# Designing a minibinder for a peptidase M14 domain-containing protein

The target is a peptidase M14 domain-containing protein from Eubacteriales.

Target sequence: MNRTGLPLPSVWKANIRGVDLNSNYPALWELQKRSEVEAGINSPAPRDYGGPRPLSEPESIALAEFTTNNDFSMVIAYHTQGRVIYYQFQNMAPPESLDYVRLFALASGYAYSENPEEASYAGYKDWFIQDFGRPGFTIEVGLGRNPIPIAQFNTIYNNNEEIMLMAPLLEPVGPMI

Starting binder sequence: EEEEEEEKRALMEEIVELAEEIAEEMKEDDDSEIEDMEIFLSDDKVIVEVRNKKGQVFSFVFL

Modelled complex:
């Protein structure tokens, strides 16, 4: 049933309007739109639809405004599935991001990569890196929304706890111009 | 629909509990460089802000 029947929470990434929020930010959004159209996604969908325009969704507007108003030195966005950390957008990430992602990978046991295998644009961390020039990461944890065995829950807890404890110690320099 | 909302709420509660445990651990660490920690809960996400003693702010967004 859950594998093949109806759209399940673990398959549906979009908001209530069928917009994938992680394709809704103004970071080469037109390229993301072109890619989704080429993949046959032209309207609201469970995932990968970037909306009618950048920042078209209340959820993405709220996070963008929150981010702009708080002057973050670093952002870390947790998403589900993949056990991988993405740290780059269009070579705009500061040079220390590579050192940080290596530490995060060691702490979590996750892999790291510059970008997803397919061209990826318009994500929250993409926009943060582009507009603020500071370290931004997407961490894809491997756990879905299924009931969690105790051992699996403990593993996820340990992985994320270590990253949250270490990140503030990194003291990113940022543009000191 | 109601079941999906309850599952999302349960996950968000687990994330908040994790963040609170991390905050308590940071307060107990004498070598901590953490000045403050704040947790924000919204409709569809949990946001944890951590500020270090240099005033830099780190945002952890759980979606």
């Amino acid at each position: 049933m859950n594998r093949t029947g109806l759209p399940l929470p673990s398959v549906w990434k979009a908001n209530i309007r069928g917009v994938d929020l992680n394709s809704n930010y103004p970071a080469l959004w037109e390229l993301q739109k072109r890619s989704e159209v080429e993949a046959g996604i032209n309207s609201p969908a469970p995932r990968d639809y970037g909306g009618p325009r950048p920042l078209s969704e209340p959820e993405s507007i709220a996070l963008a405004e929150f981010t702009t108003n708080n002057d973050f030195s670093m952002v870390i966005a947790y998403h589900t599935q993949g056990r991988v950390i993405y740290y780059q957008f269009q070579n705009m990430a500061p040079p220390e991001s590579l050192d940080y992602v290596r530490l995060f990978a060691l702490a979590s046991g996750y892999a790291y990569s510059e970008n997803p295998e397919e061209a990826s644009y318009a994500g929250y961390k993409d926009w943060f890196i582009q507009d603020f020039g500071r370290p931004g990461f997407t961490i894809e944890v491997g756990l879905g929304r299924n009931p969690i065995p105790i051992a699996q829950f403990n593993t996820i807890y340990n992985n994320n706890e270590e990253i949250m404890l270490m990140a503030p110690l990194l003291e990113p320099v940022g543009p000191m111009i | 629909e109601e079941e999906e909302e309850e599952e999302k709420r349960a996950l968000m509660e687990e994330i908040v509990e994790l963040a609170e445990e991390i905050a308590e651990e940071m307060k107990e660490d004498d070598d901590s460089e953490i000045e403050d920690m704040e947790i924000f809960l919204s409709d569809d996400k949990v946001i944890v802000e951590v500020r270090n003693k240099k005033g830099q702010v780190f945002s952890f967004v759980f979606l």

All structures and effects described here are computed predictions, not laboratory measurements.

## The third strand and the end of the helix

Candidate 1: What does F58L do in the binder's third strand?

Result: Predicted affinity is far lower. F58 rests against the target's M74, A167, P168 and P172, while the leucine version cannot be placed with confidence. This nonpolar patch probably needs the broad aromatic ring.

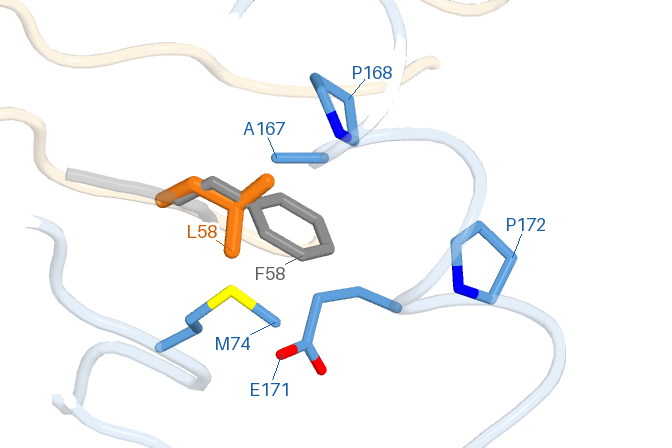
F58L near target M74, A167, P168 and P172, with the old side chain gray, the new one orange and target residues blue. Dashes in these pictures mark polar contacts in a single prediction; a bond that most other predictions lack is treated as absent in the text.

Candidate 2: How does M26G, late in the binder's helix, fare?

Result: Modelled affinity drops sharply. M26 touches target L165, and with glycine there is no reliable binding pose. Glycine removes the side chain and tends to loosen helices, so the cost may involve the fold as well as the contact.

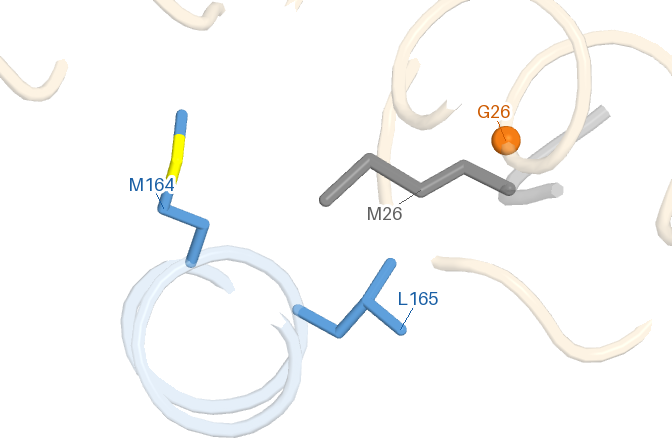
M26G beside target M164 and L165.

Candidate 3: What happens with L63S at the binder's C-terminus?

Result: Predicted affinity is lower. The leucine lies against target H79 and forms a backbone hydrogen bond with Y78. Serine leaves the pose uncertain, perhaps because it is too short to reach H79.

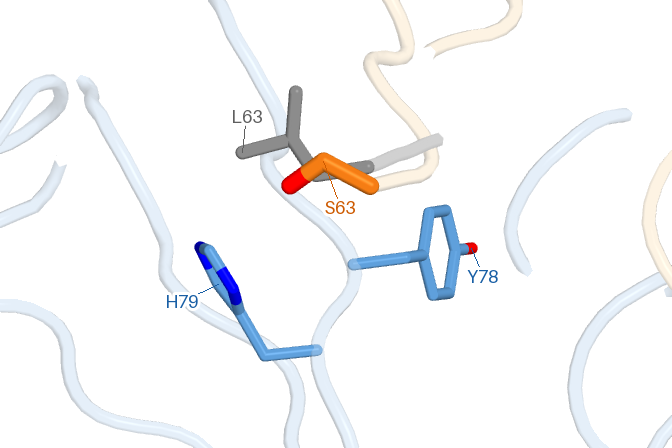
L63S with target Y78 and H79.

Candidate 4: And F60V, in the middle of the third strand?

Result: Predicted affinity is much lower, and the binder's placement becomes uncertain. F60 nestles among target I76, Y78, M164 and A167. Valine suits strands but probably cannot fill that space.

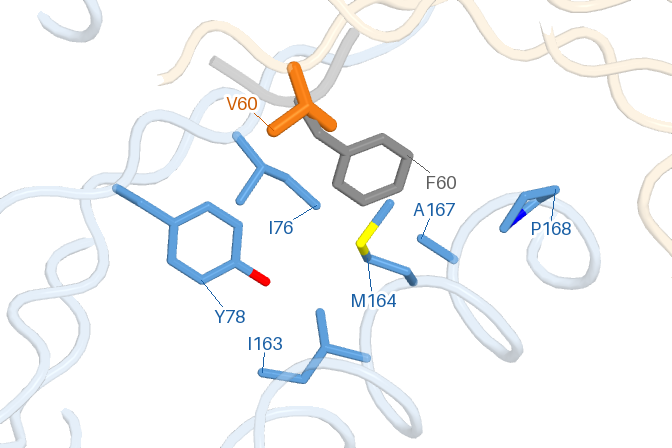
F60V, overlaid on the earlier pose, among target I76, Y78, M164 and A167.

Candidate 5: What about S59A, next door?

Result: Predicted affinity is higher, making this the current lead. Alanine keeps the backbone hydrogen bonds to target M74 and I76 and the contact with F72, though it loses V75. A methyl group may suit these greasy surroundings better than a hydroxyl. Small shifts elsewhere, including binder K45 meeting target L63, could also contribute.

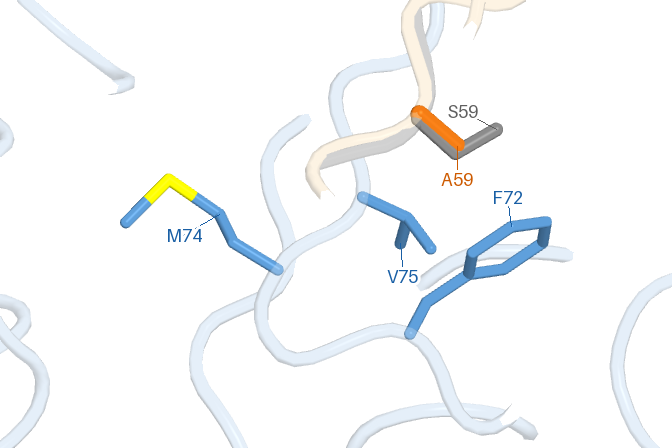
S59A near target F72, M74 and V75.

Candidate 6: How does Q56M, at the start of this strand, compare?

Result: Predicted affinity is about the same, so the current lead stays. Glutamine only grazes target S73, E171 and P172. Methionine sits more closely against S73 and E171, but these polar partners may offer it little reward.

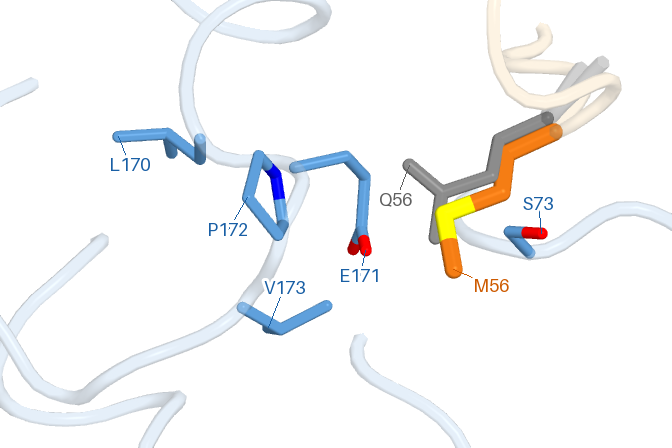
Q56M near target S73, E171 and P172.

## The helix face and the sheet near target F72

Candidate 7: What comes of E7I, early in the helix?

Result: Modelled affinity hardly moves. E7 only brushes target N146, and isoleucine finds no lasting partner, so the position seems peripheral in this pose.

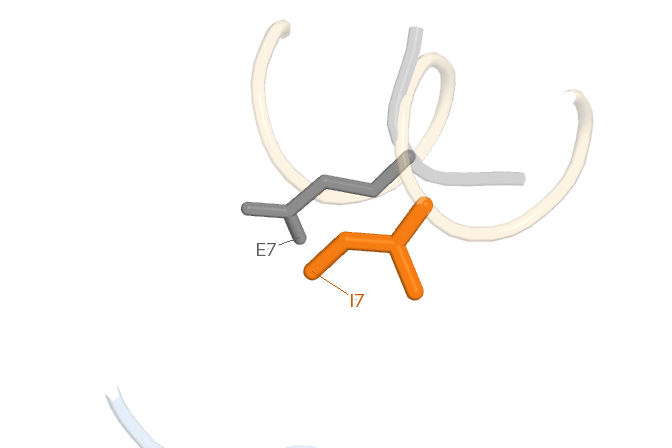
E7I, with the old binder overlaid on the new pose and no target residue close enough to draw.

Candidate 8: Does L18I, in mid-helix, make a difference?

Result: Predicted affinity holds level. Leucine leans on target Y157, and isoleucine reaches F153 as well. The added contact does not earn it a place in the current lead.

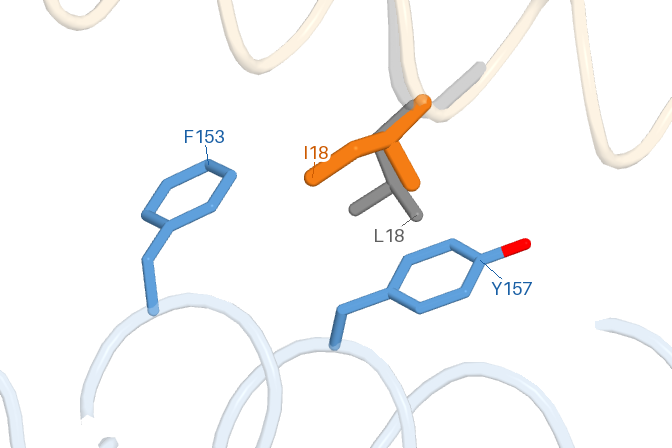
L18I beside target F153 and Y157.

Candidate 9: What does E49R do in the second strand?

Result: Predicted affinity is higher, and R49 joins A59 in the current lead. Glutamate lies against target F66 and F72. Arginine gives up F66, keeps F72 and hydrogen-bonds to N70. Its long side chain plausibly suits a site offering both an aromatic face and a polar partner. Binder A59, F60 and F62 also pick up contacts.

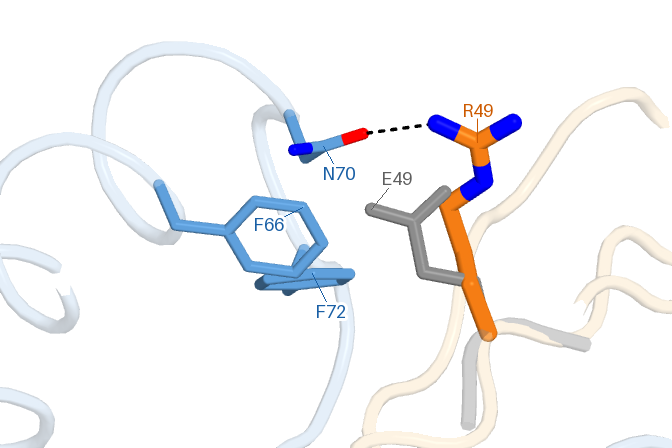
E49R with target F66, N70 and F72.

Candidate 10: How about V57L, on the neighboring strand?

Result: There is no real change in predicted affinity. Both residues touch target F72 and pair through the backbone with S73. Leucine also reaches N70, without evident benefit, so valine stays.

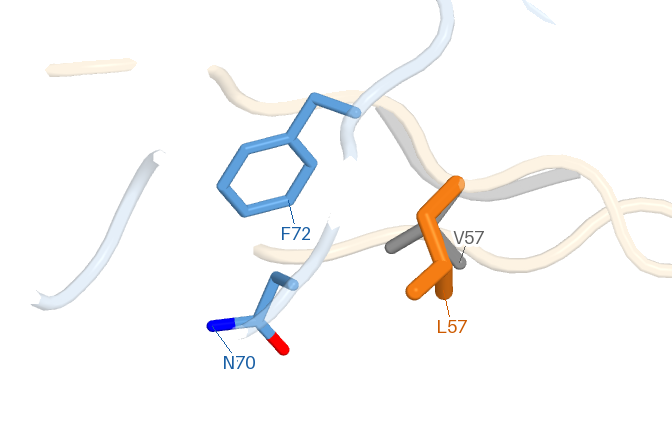
V57L near target N70 and F72.

Candidate 11: What if the helix carries L18E?

Result: Computed affinity is similar to the current lead's. Glutamate keeps leucine's contact with target Y157, adds a hydrogen bond to it and touches F153. These gains may offset the cost of bringing a charge to the interface.

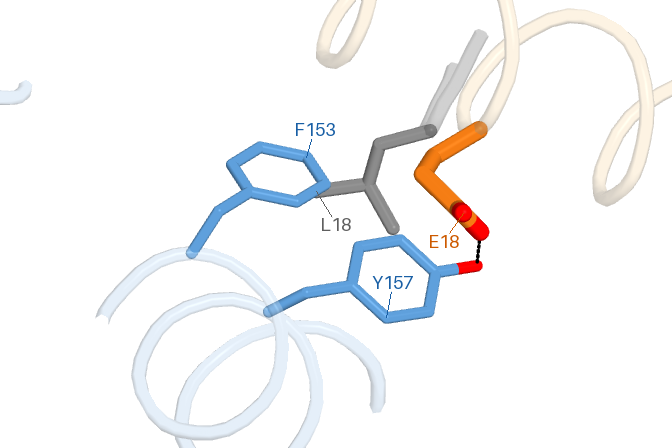
L18E beside target F153 and Y157.

## The C-terminus and the helix

Candidate 12: How does L63N behave at the end of the binder?

Result: Predicted affinity is essentially unchanged, and the mutation is not kept. Asparagine preserves leucine's contacts with target Y78 and H79 and adds hydrogen bonds to H79 and the Y78 backbone. Polarity alone therefore seems unlikely to explain serine's result.

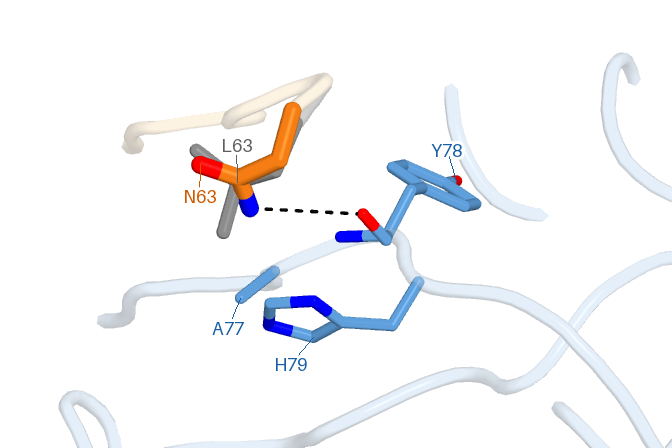
L63N with target A77, Y78 and H79.

Candidate 13: What follows from I22L in the helix?

Result: The swap leaves predicted affinity where it was. Both side chains sit against target E161, M164 and L165, which suggests either shape serves.

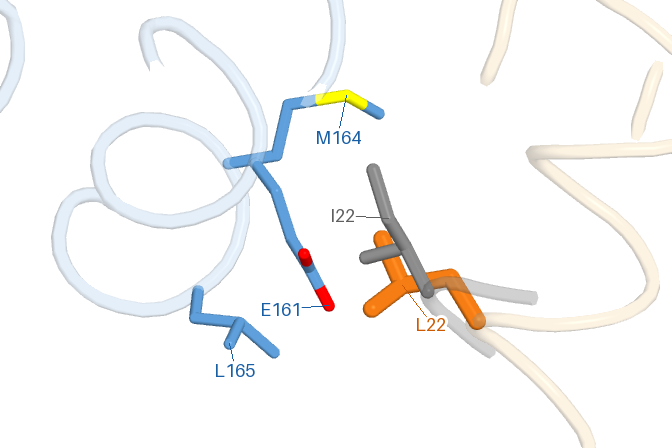
I22L against target E161, M164 and L165.

Candidate 14: And E14M, further back along the helix?

Result: Modelled affinity is comparable. Glutamate touches target I150 and F153, whereas methionine keeps only F153. Removing the charge is evidently not enough here.

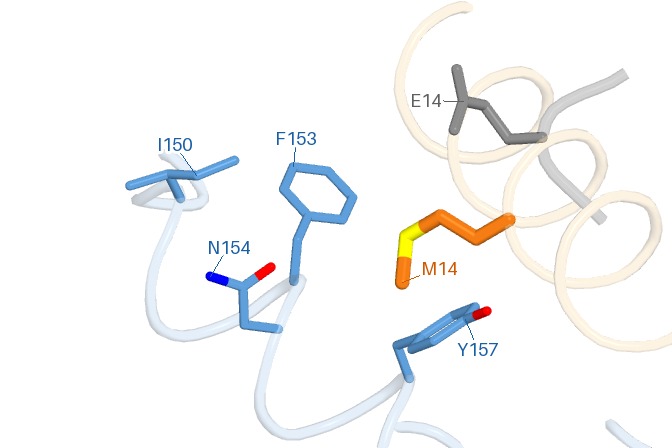
E14M near target I150, F153 and Y157.

Candidate 15: What do F62Y and L63F do together at the binder's tail?

Result: The pair makes no appreciable difference to predicted affinity. Y62 adds target N160 to its contacts with Y78 and M164, and F63 extends beyond H79 to target L63, A77 and Y124. Meanwhile binder F60 loses Y78 and P168, so gains and losses may cancel. Neither mutation is kept.

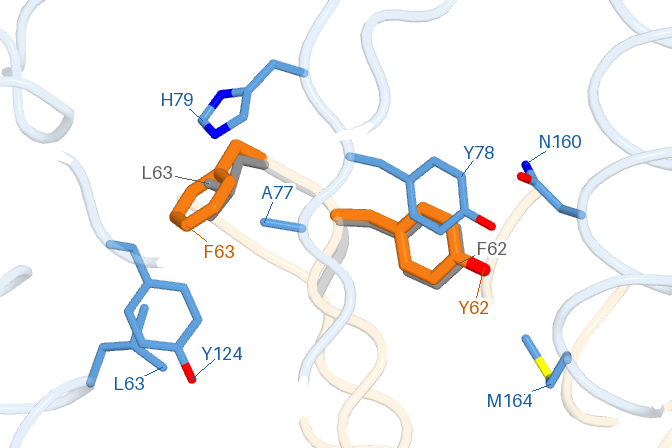
F62Y and L63F among target L63, A77, Y78, H79, Y124, N160 and M164.

Candidate 16: How does the combination of E14I and L63N perform?

Result: Predicted affinity is higher, and both mutations enter the current lead. The pose shifts. I14 leaves target I150 and settles against F153, I156 and Y157, while N63 gives up Y78 and H79 and only skims the target. Binder E7, L11 and I15 now reach target L143, V141 and Y78, respectively, and binder M26 loses L165.

Because L63N alone was neutral, isoleucine's fit on this hydrophobic patch is the likelier cause. E14I is never tested alone, however, so the gain may need both.

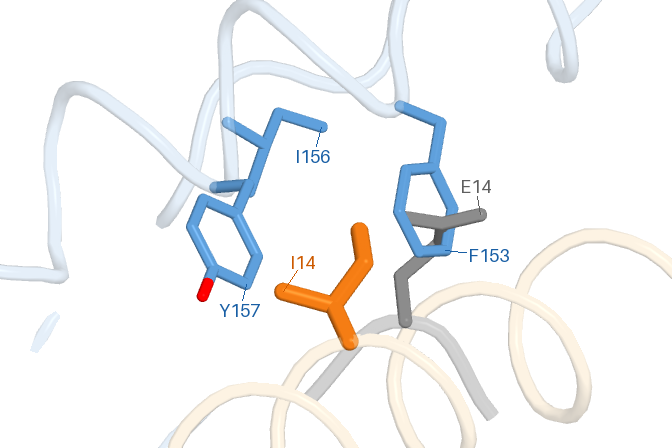
E14I near target F153, I156 and Y157, with the old binder overlaid on the new pose.

Candidate 17: What happens when E7Q and L18E arrive together in the helix?

Result: Predicted affinity is lower, and the pose moves again. In the current lead, L18 lies against target Y157, N160, E161 and M164. E18 loses that packing and sits near the like charge of E161. Q7 lets go of target L143 and only grazes P147.

Charge repulsion could explain why a glutamate tolerated in the earlier pose is less welcome now, but the effects of the mutations cannot be separated.

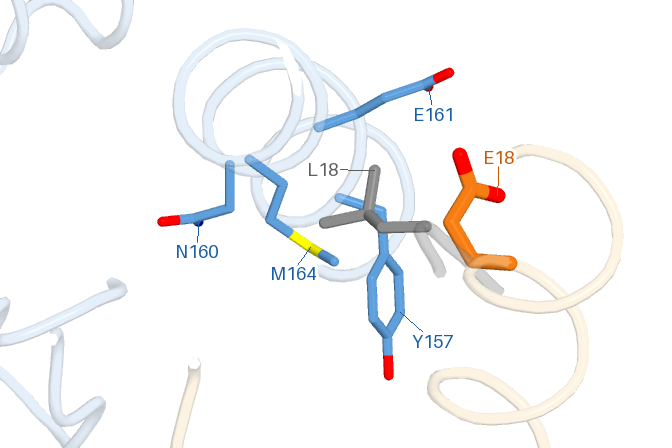
L18E near target Y157, N160, E161 and M164.

Candidate 18: What does M26I do late in the helix?

Result: Predicted affinity stays about level, so methionine remains. Neither side chain makes a lasting target contact in this pose. That fits the idea that glycine disturbed the helix, although it was tested in a different pose.

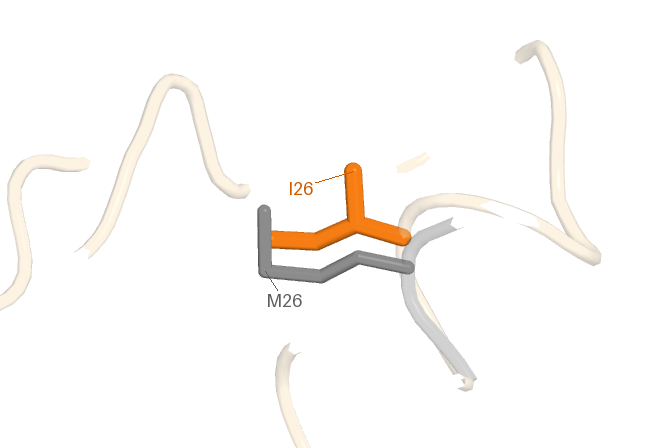
M26I, with no target residue close enough to draw.

## The whole interface

The best design is candidate 16, which carries E14I, E49R, S59A and L63N. Its predicted affinity is far higher than the starting binder's, and its interface is modelled with confidence.

Final binder sequence: EEEEEEEKRALMEIIVELAEEIAEEMKEDDDSEIEDMEIFLSDDKVIVRVRNKKGQVFAFVFN

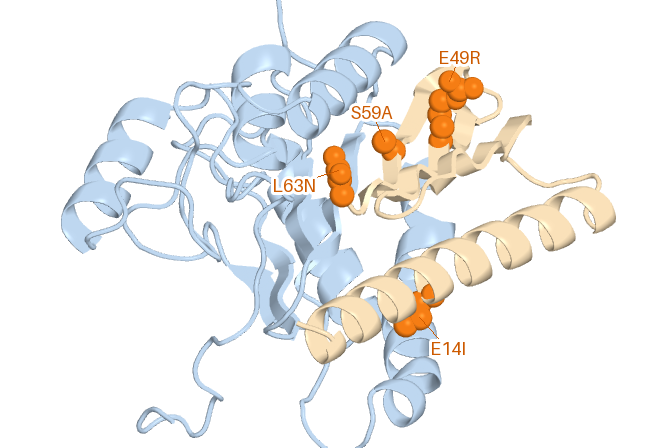
The final complex, with the target pale blue, the binder pale orange and the side chains that differ from the start as orange spheres.

## What this target wants

The predictions favor a binder strand, residues 57 to 61, that pairs through its backbone with target S73, M74, I76 and Y78. Its phenylalanines at 58 and 60 cover the nonpolar surface around target M74, I76, M164, A167 and P168. Near target F72, alanine is preferred to serine at binder position 59, and arginine to glutamate at 49, where it can hydrogen-bond to target N70.

On the binder's helix, the predictions favor hydrophobic side chains facing target F153, Y157, M164 and L165: isoleucine at 14 (in combination with N63), leucine at 18, and isoleucine or leucine at 22. Binder positions 56 and 57 tolerate the substitutions tried, and extra contacts alone do not reliably raise predicted affinity.

The changes to avoid are smaller side chains at binder positions 58 and 60, glycine at 26 and serine at 63. An acidic residue at 18 is also suspect once the helix places it beside target E161.